The MEIS N-terminal domain of homeobox protein unc-62 from Caenorhabditis briggsae poses a problem of mixed chemistry. Its helices present leucine, isoleucine and methionine side chains among histidines and acidic residues, beside a tyrosine-bearing loop, so a binder must accommodate oily and polar surface together.

Target sequence: SSDVCSSASFKDDLNEFVKHTQENADKQYYQPNPQLDQIMLQSIQMLRFHLLELEKVHELCDNFCNRYVTCLKGKMPLDIVGDERA

Starting design, a 68-residue minibinder: NSFRELLRKLVAIQRKKIKATMEIFNALVDQVAEENNGGEVSEKQLESVRELFEKKGQRALERVDALA

Predicted starting complex, target first:
Amino acid sequence: SSDVCSSASFKDDLNEFVKHTQENADKQYYQPNPQLDQIMLQSIQMLRFHLLELEKVHELCDNFCNRYVTCLKGKMPLDIVGDERA
Amino acid sequence: NSFRELLRKLVAIQRKKIKATMEIFNALVDQVAEENNGGEVSEKQLESVRELFEKKGQRALERVDALA
């Protein structure tokens, strides 16, 4: 569940931006523009914040649900552990 | 269960925030285009930048949906 972690996603988004800049650097129409670069970086960071907020709540919910289900399995004598654990 | 419903609602909220971020991005790029007035930054460069962030925004929406 942490594979969509905002940290990994953020690093990918930054690497893609750097690669995009490098690939376009030698094109006639391309001019380095600090204002556009800042807009892109800030917007990538905003996407990260939105994902971080949700990811944290998701982790807390998963942890609570897993503990609750484990508690219920311990109380259910018909829980045939060999089959369900596999 | 009530935790699953809360998560779905938070996913919906985060989707709206991501879409708003994409709209703000395009508005800021449009502002740069107006201030540039056909000078330093070409329309091709601006479109390239819009396309790059559009892909990132769509991937963010997919990631949010995957958590629901």

All structures and binding effects described here are computed rather than measured.

The starting binder lays two helices across the site. Helix 1 runs along the target from Phe64 to Gln35, the connecting loop meets the target near Tyr29 and Asn33, and helix 2 returns past target His20, Glu16 and Asp13. Every swap is in the binder, and each trial modifies the running best, initially the starting design.

## Trial 1

The variant with Ile18 to Val, Val32 to Asn, Lys56 to Arg and Val64 to Leu is predicted to bind less avidly than the running best. Val18 keeps the old contacts, Arg56 preserves the salt bridges to target Asp13 and Glu16, and Leu64 adds target Leu51. Asn32 trades packing against target Gln35 and Leu36 for hydrogen bonds to Asn33 and Gln35. That exchange may be costly, but no swap is isolated, and none is kept.

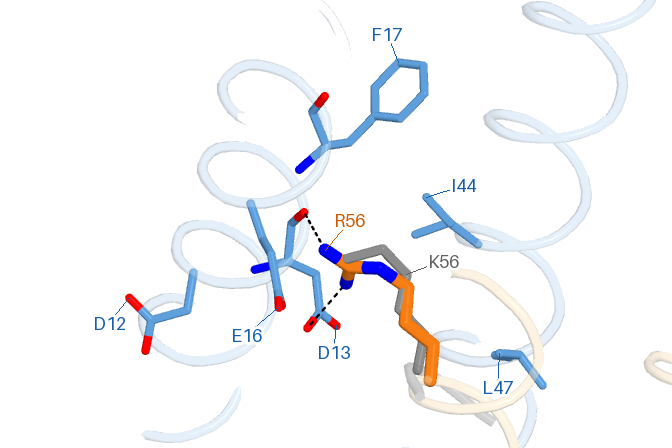
Binder Lys56 (gray) to Arg (orange), with target residues including Asp13, Glu16 and Ile44 in blue. Throughout, dashed lines are the polar contacts of just the one model drawn; some don't hold up in repeat predictions, and the text doesn't count them.

## Trial 2

For Phe25 to Val, Gln45 to Val, Lys56 to Tyr and Arg59 to Leu, the computed verdict is a severely impaired binder. No reliable complex emerges, so only the old contacts can be read. The swaps remove a ring from target Ile39, Met40 and Ser43, an amide bonded to the target Gln31 backbone, and positive charges facing target Asp13 and Glu16. Any of these losses could contribute.

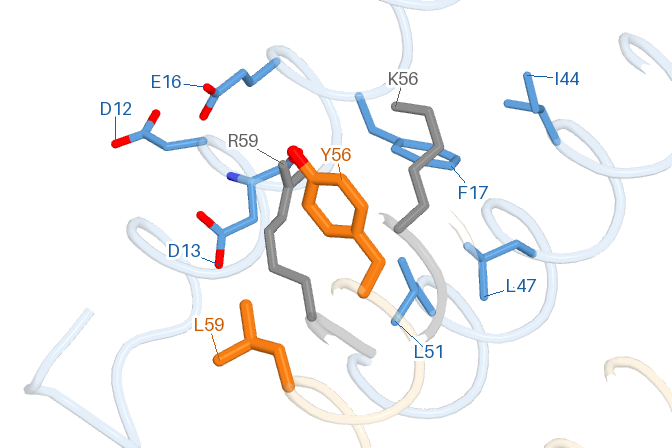
Binder Lys56 to Tyr and Arg59 to Leu, with target Asp13, Glu16 and Ile44.

## Trial 3

Carrying Glu40 to Lys, the design is predicted to be a stronger binder than the running best. Either side chain at this loop position only grazes target Gln31, so direct contacts do not explain the gain. The charge reversal may suit a target that is acidic overall. Lys40 is carried forward.

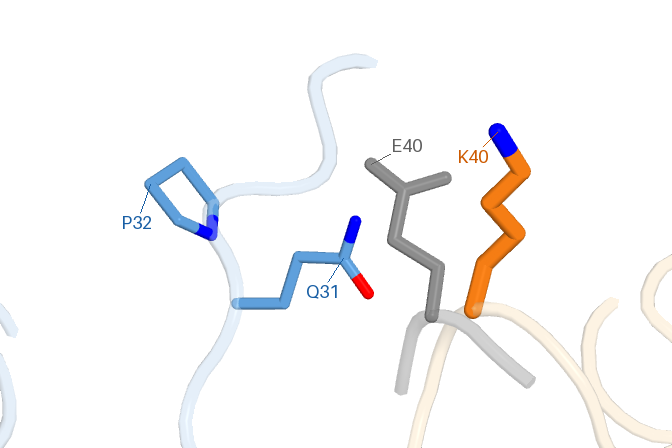
Binder Glu40 to Lys, beside target Gln31 and Pro32.

## Trial 4

With Lys17 to His, Phe25 to Asn, Gly57 to Asp and Arg63 to Phe, predicted binding falls steeply, and the binder's placement becomes uncertain. Previously, Lys17 pairs with target Glu53, Phe25 covers nonpolar surface, and Arg63 rests on target Ser9 and Leu51. Asp57 also introduces a charge where glycine sits near target Leu47. The individual costs cannot be separated.

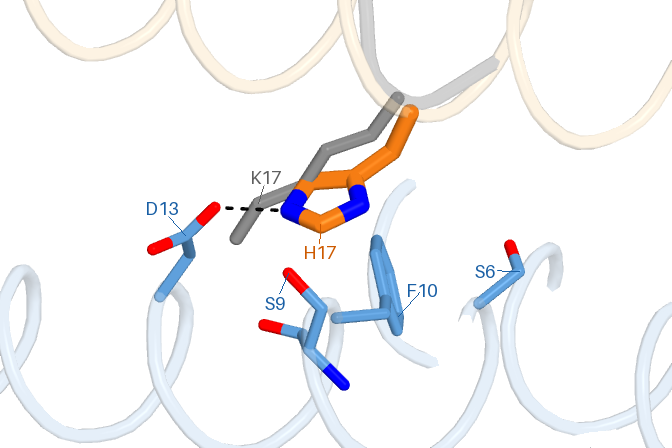
Binder Lys17 to His, with the old binder superposed on the new pose, near target Ser9, Phe10 and Asp13.

## Trial 5

The modelled verdict on Gln14 to Ile, Val32 to Gln, Glu35 to Asn and Phe53 to Leu is greatly worsened binding. In helix 1, Ile14 still touches target His50 and Glu53 but cannot reproduce the glutamine's hydrogen bonds. In helix 2, Leu53 retains only target Met40, whereas phenylalanine also reaches Ser43, Ile44 and Leu47. Both losses plausibly matter, though neither is tested alone.

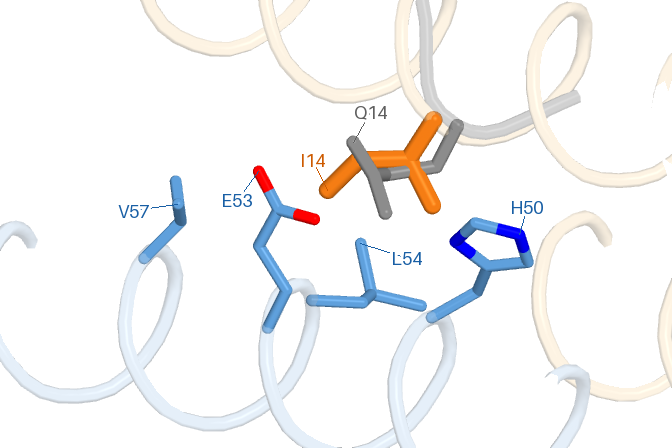
Binder Gln14 to Ile, with target His50, Glu53, Leu54 and Val57.

## Trial 6

The Leu7 to Met variant is expected to bind about as well as the running best. The flexible methionine in helix 1 stays against target His58 and also reaches Leu54. The extra contact brings no evident advantage, and Leu7 stays.

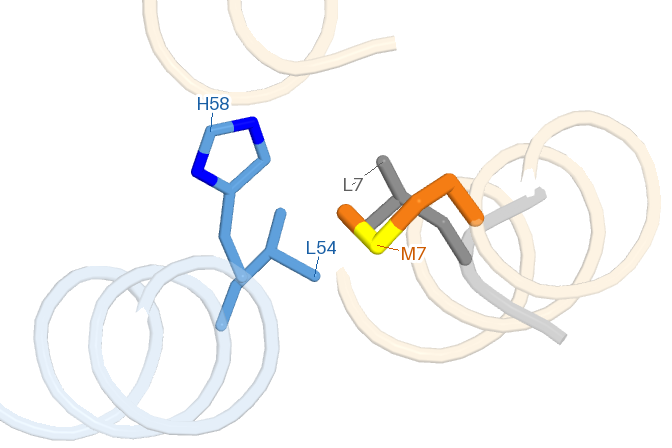
Binder Leu7 to Met, with target Leu54 and His58.

## Trial 7

For Phe25 to Gln, Ser42 to Trp, Gln45 to Ser and Phe53 to Thr, the prediction is a badly impaired binder. Its position on the target is unresolved. The aromatic rings flanking target Met40 become polar groups, while the residues that hydrogen-bond to the backbone of target Tyr29 and Gln31 are replaced. Hydrophobic burial and loop recognition may suffer together.

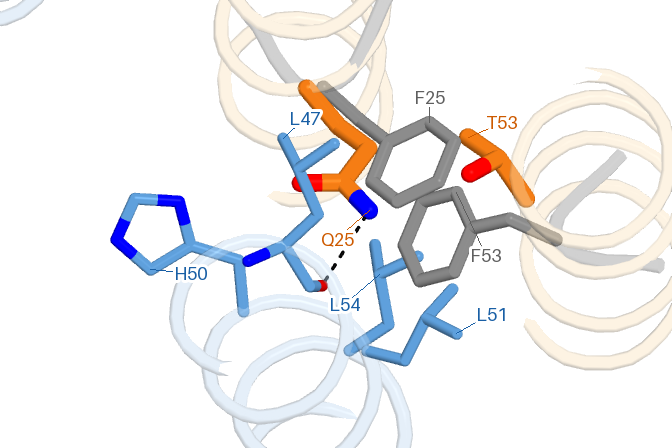
Binder Phe25 to Gln and Phe53 to Thr, with the old binder overlaid on the new pose, near target Leu47, His50, Leu51 and Leu54.

## Trial 8

Carrying Val11 to Phe, Ser42 to Trp, Lys44 to Met and Leu67 to Phe, the design is modelled as a much weaker binder than the running best. Phe11 and Met44 keep their predecessors' partners, and Phe67 extends from target Leu54 to Val4 and His58. Trp42 lies against target Gln31, Asn33 and Leu36 but forfeits the hydrogen bond to the Tyr29 backbone. Binder Gln14 also loses its bond to target His50, suggesting that added bulk disturbs the polar fit.

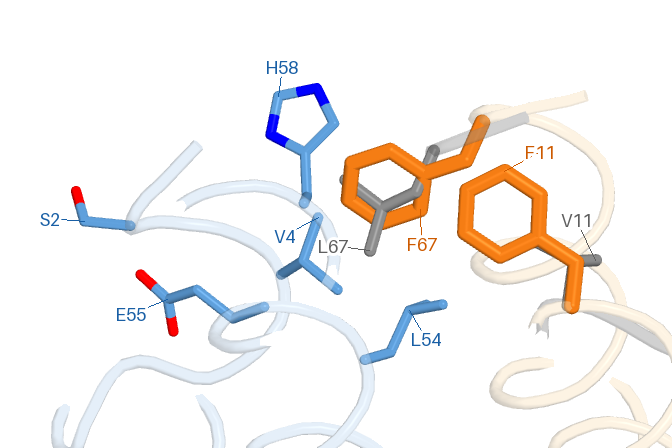
Binder Leu67 to Phe and Val11 to Phe, with target Val4, Leu54 and His58.

## Trial 9

With Lys40 to Leu, Val41 to Leu, Phe53 to Ile and Arg63 to Trp, computed binding drops sharply. No dependable pose is available to explain it. The set removes the lysine favored in trial 3 and puts a smaller, branched residue where Phe53 spans the target from Met40 to Leu47. Either could be responsible, as could the added bulk at binder positions 41 and 63.

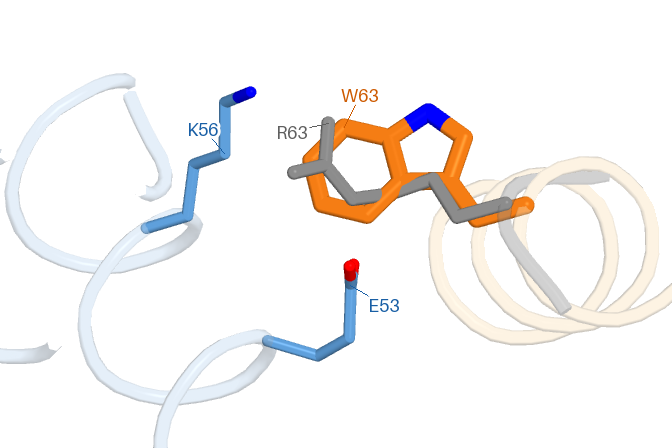
Binder Arg63 to Trp, with the old binder superposed on the new pose, near target Glu53 and Lys56.

## Trial 10

The predicted verdict on Lys17 to Asn is greatly worsened binding. Asparagine still contacts target His50 but, being short and neutral, loses the salt bridge to Glu53. Other helix 1 contacts with target Leu54, Val57 and His58 also lapse. Because this swap stands alone, it suggests that the ion pair helps seat the helix.

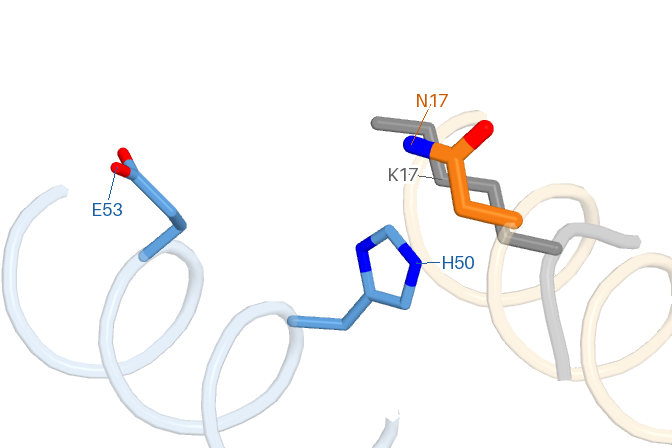
Binder Lys17 to Asn, with target His50 and Glu53.

## Trial 11

The variant with Ser2 to Phe, Phe3 to Ile, Leu7 to Met and Lys56 to Leu is predicted to bind more avidly than the running best. Phe2 has no stable partner, Ile3 meets target Cys61 and Cys65, and Met7 stays on target His58. Leu56 gives up the lysine's polar bonds but nestles against target Asp13, Glu16 and Ile44. Meanwhile, binder Lys55 and Arg63 form salt bridges to target Glu16 and Asp13, respectively, perhaps compensating. Credit cannot be divided, and all four swaps are carried forward.

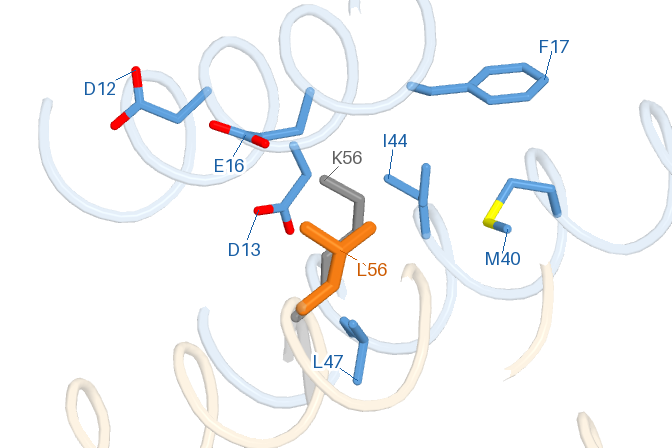
Binder Lys56 to Leu, with target Asp13, Glu16, Phe17 and Ile44.

## Trial 12

For Leu6 to Phe, Ile24 to Thr, Val49 to Ser and Val64 to Ala, the computed verdict is an equivalent binder. Binder positions 6 and 24 make little or no contact before or after. Ser49 gains target Leu36, while the smaller Ala64 largely withdraws from target Leu54. These effects may be minor or may cancel, and the running best is unchanged.

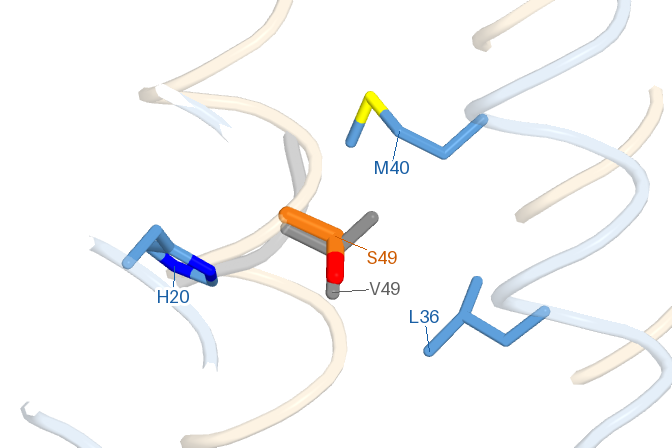
Binder Val49 to Ser, with target His20, Leu36 and Met40.

## Trial 13

Carrying Met7 to Ala, Gln14 to Glu, Lys17 to Asn and Leu56 to Pro, the design is expected to be a far weaker binder than the running best. Target Glu53 loses both its hydrogen bond and its salt bridge, and now has a like charge nearby in binder Glu14. Pro56 retains only target Asp13 and may strain helix 2. Given trial 10, Asn17 alone could account for much of the loss.

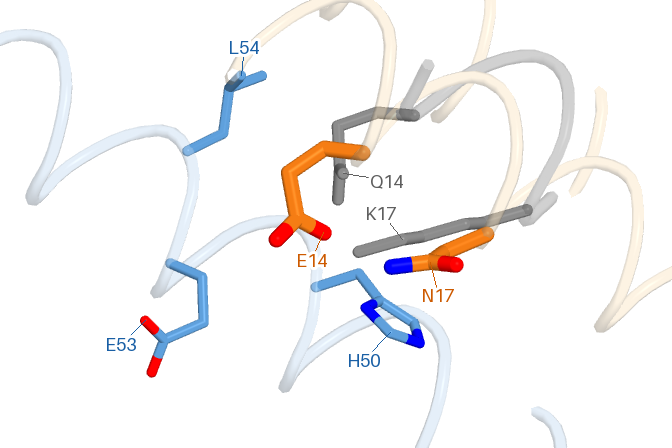
Binder Gln14 to Glu and Lys17 to Asn, with target His50, Glu53 and Leu54.

## Trial 14

With Leu52 to Asn, modelled binding goes down sharply. The leucine in helix 2 fits against target Phe17, His20 and Met40, whereas asparagine leaves them and merely brushes Asn24. This single swap suggests that the patch needs a nonpolar side chain, which an amide of similar size cannot replace.

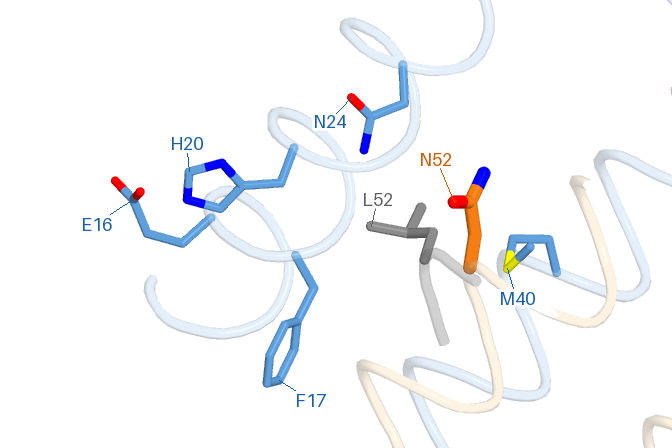
Binder Leu52 to Asn, with target Phe17, His20, Asn24 and Met40.

## Trial 15

The computed verdict on Gln45 to Asn is much worse binding. Near the start of helix 2, asparagine still lies against target Tyr29 and Tyr30 but loses its hold on Gln31, including the backbone hydrogen bond. The amide is retained on a chain one methylene shorter, so reach is the likely deficit.

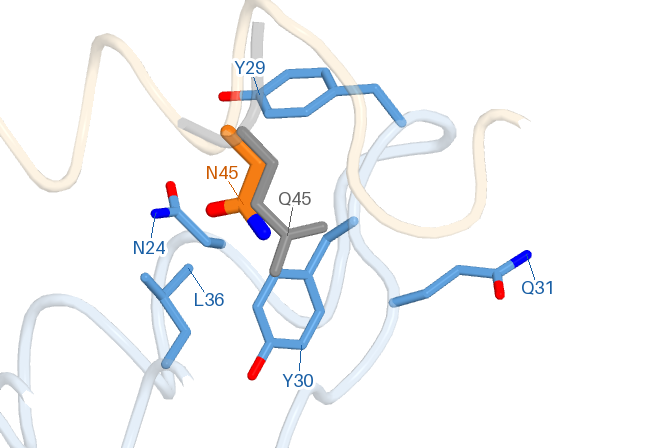
Binder Gln45 to Asn, with target Tyr29, Tyr30 and Gln31.

## Trial 16

The Gln45 to Thr variant is predicted to bind less avidly than the running best. Threonine also misses target Gln31, but it touches Tyr30 and hydrogen-bonds to the Tyr29 backbone. This substitute bond may explain why the penalty is milder than with asparagine. Gln45 stays.

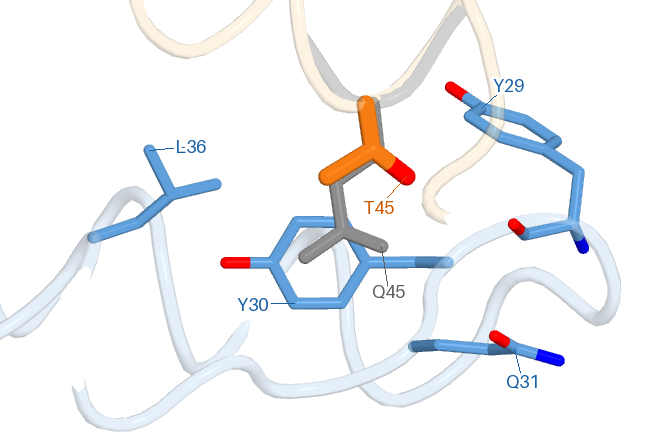
Binder Gln45 to Thr, with target Tyr29, Tyr30, Gln31 and Leu36.

## Trial 17

For Met7 to Lys, Glu23 to Ala, Leu56 to Ile and Leu67 to Phe, the prediction is an equivalent binder. Lys7 adds a salt bridge to target Asp62, and Phe67 spreads onto target Ser2, Val4 and Glu55. Ile56 keeps target Asp13 and Ile44 but loses Glu16, while Ala23 remains off the interface. Packing lost by binder Ile3, Val11 and Phe25 may offset the gains, and the set is not adopted.

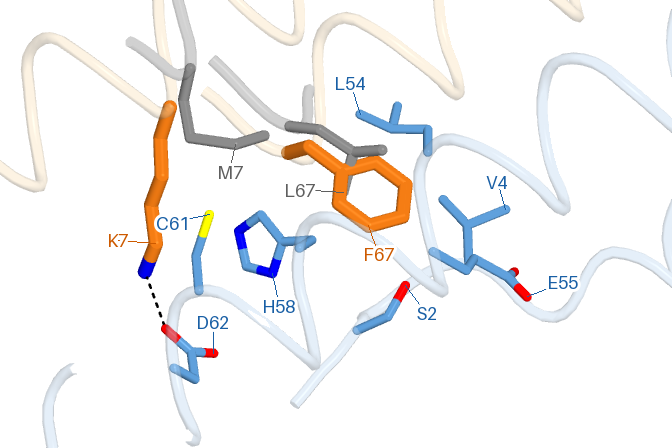
Binder Leu67 to Phe and Met7 to Lys, with target Val4, Leu54, His58 and Asp62.

## Trial 18

Carrying Leu6 to Phe, Leu10 to Pro, Glu23 to Ala and Val49 to Ser, the design is predicted to be a stronger binder than the running best. Phe6 settles onto target Cys61, Pro10 keeps target Val57, Ser49 gains target Leu36, and Ala23 has no steady partner. Only Pro10 is absent from the neutral sets of trials 12 and 17, but the combination is also new, so proline cannot take the credit. Proline usually destabilizes helices, and the contacts do not clearly explain the gain. All four swaps are kept.

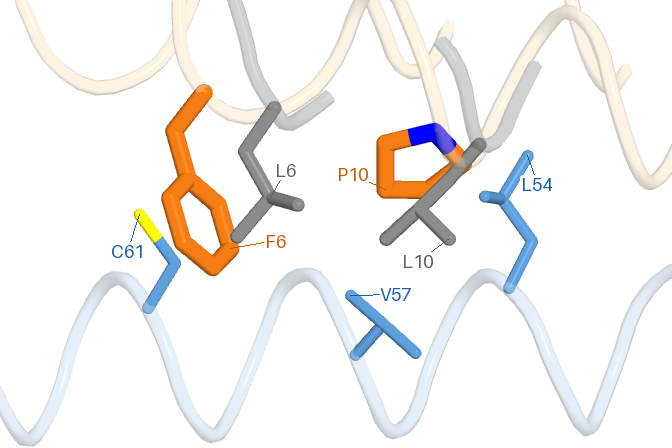
Binder Leu10 to Pro and Leu6 to Phe, with target Leu54, Val57 and Cys61.

## The design and its target

The overall best design combines the swaps of trials 3, 11 and 18 and is predicted to bind far better than the starting design.

Final sequence: NFIREFMRKPVAIQRKKIKATMAIFNALVDQVAEENNGGKVSEKQLESSRELFEKLGQRALERVDALA

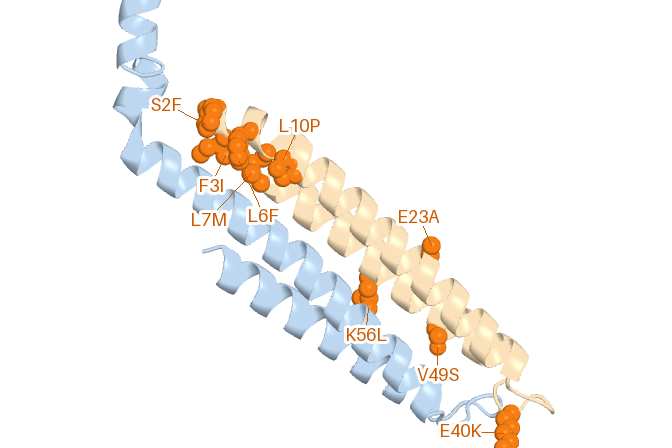
The final complex, with the target pale blue, the binder pale orange, and side chains that differ from the start as orange spheres.

The predictions most clearly favor three interface residues, each tested by a single swap. Binder Lys17 supplies a long cationic chain for target Glu53, binder Gln45 an amide that reaches the target Gln31 backbone, and binder Leu52 nonpolar bulk for target Phe17, His20 and Met40. Lysine is also preferred to glutamate at binder position 40, despite minimal contact.

Less directly, the combined swaps support aromatic rings at binder positions 25 and 53, around target Met40, and a neutral hydrogen-bonding glutamine at binder position 14. Binder position 56 accepts leucine or isoleucine, with basic neighbors available for target Asp13 and Glu16. The outer ends of the helices appear more permissive, although added contacts there need not help. The predictions favor avoiding shorter side chains at binder positions 17 and 45, a polar amide at 52 and, more tentatively, smaller or polar replacements for the rings at 25 and 53.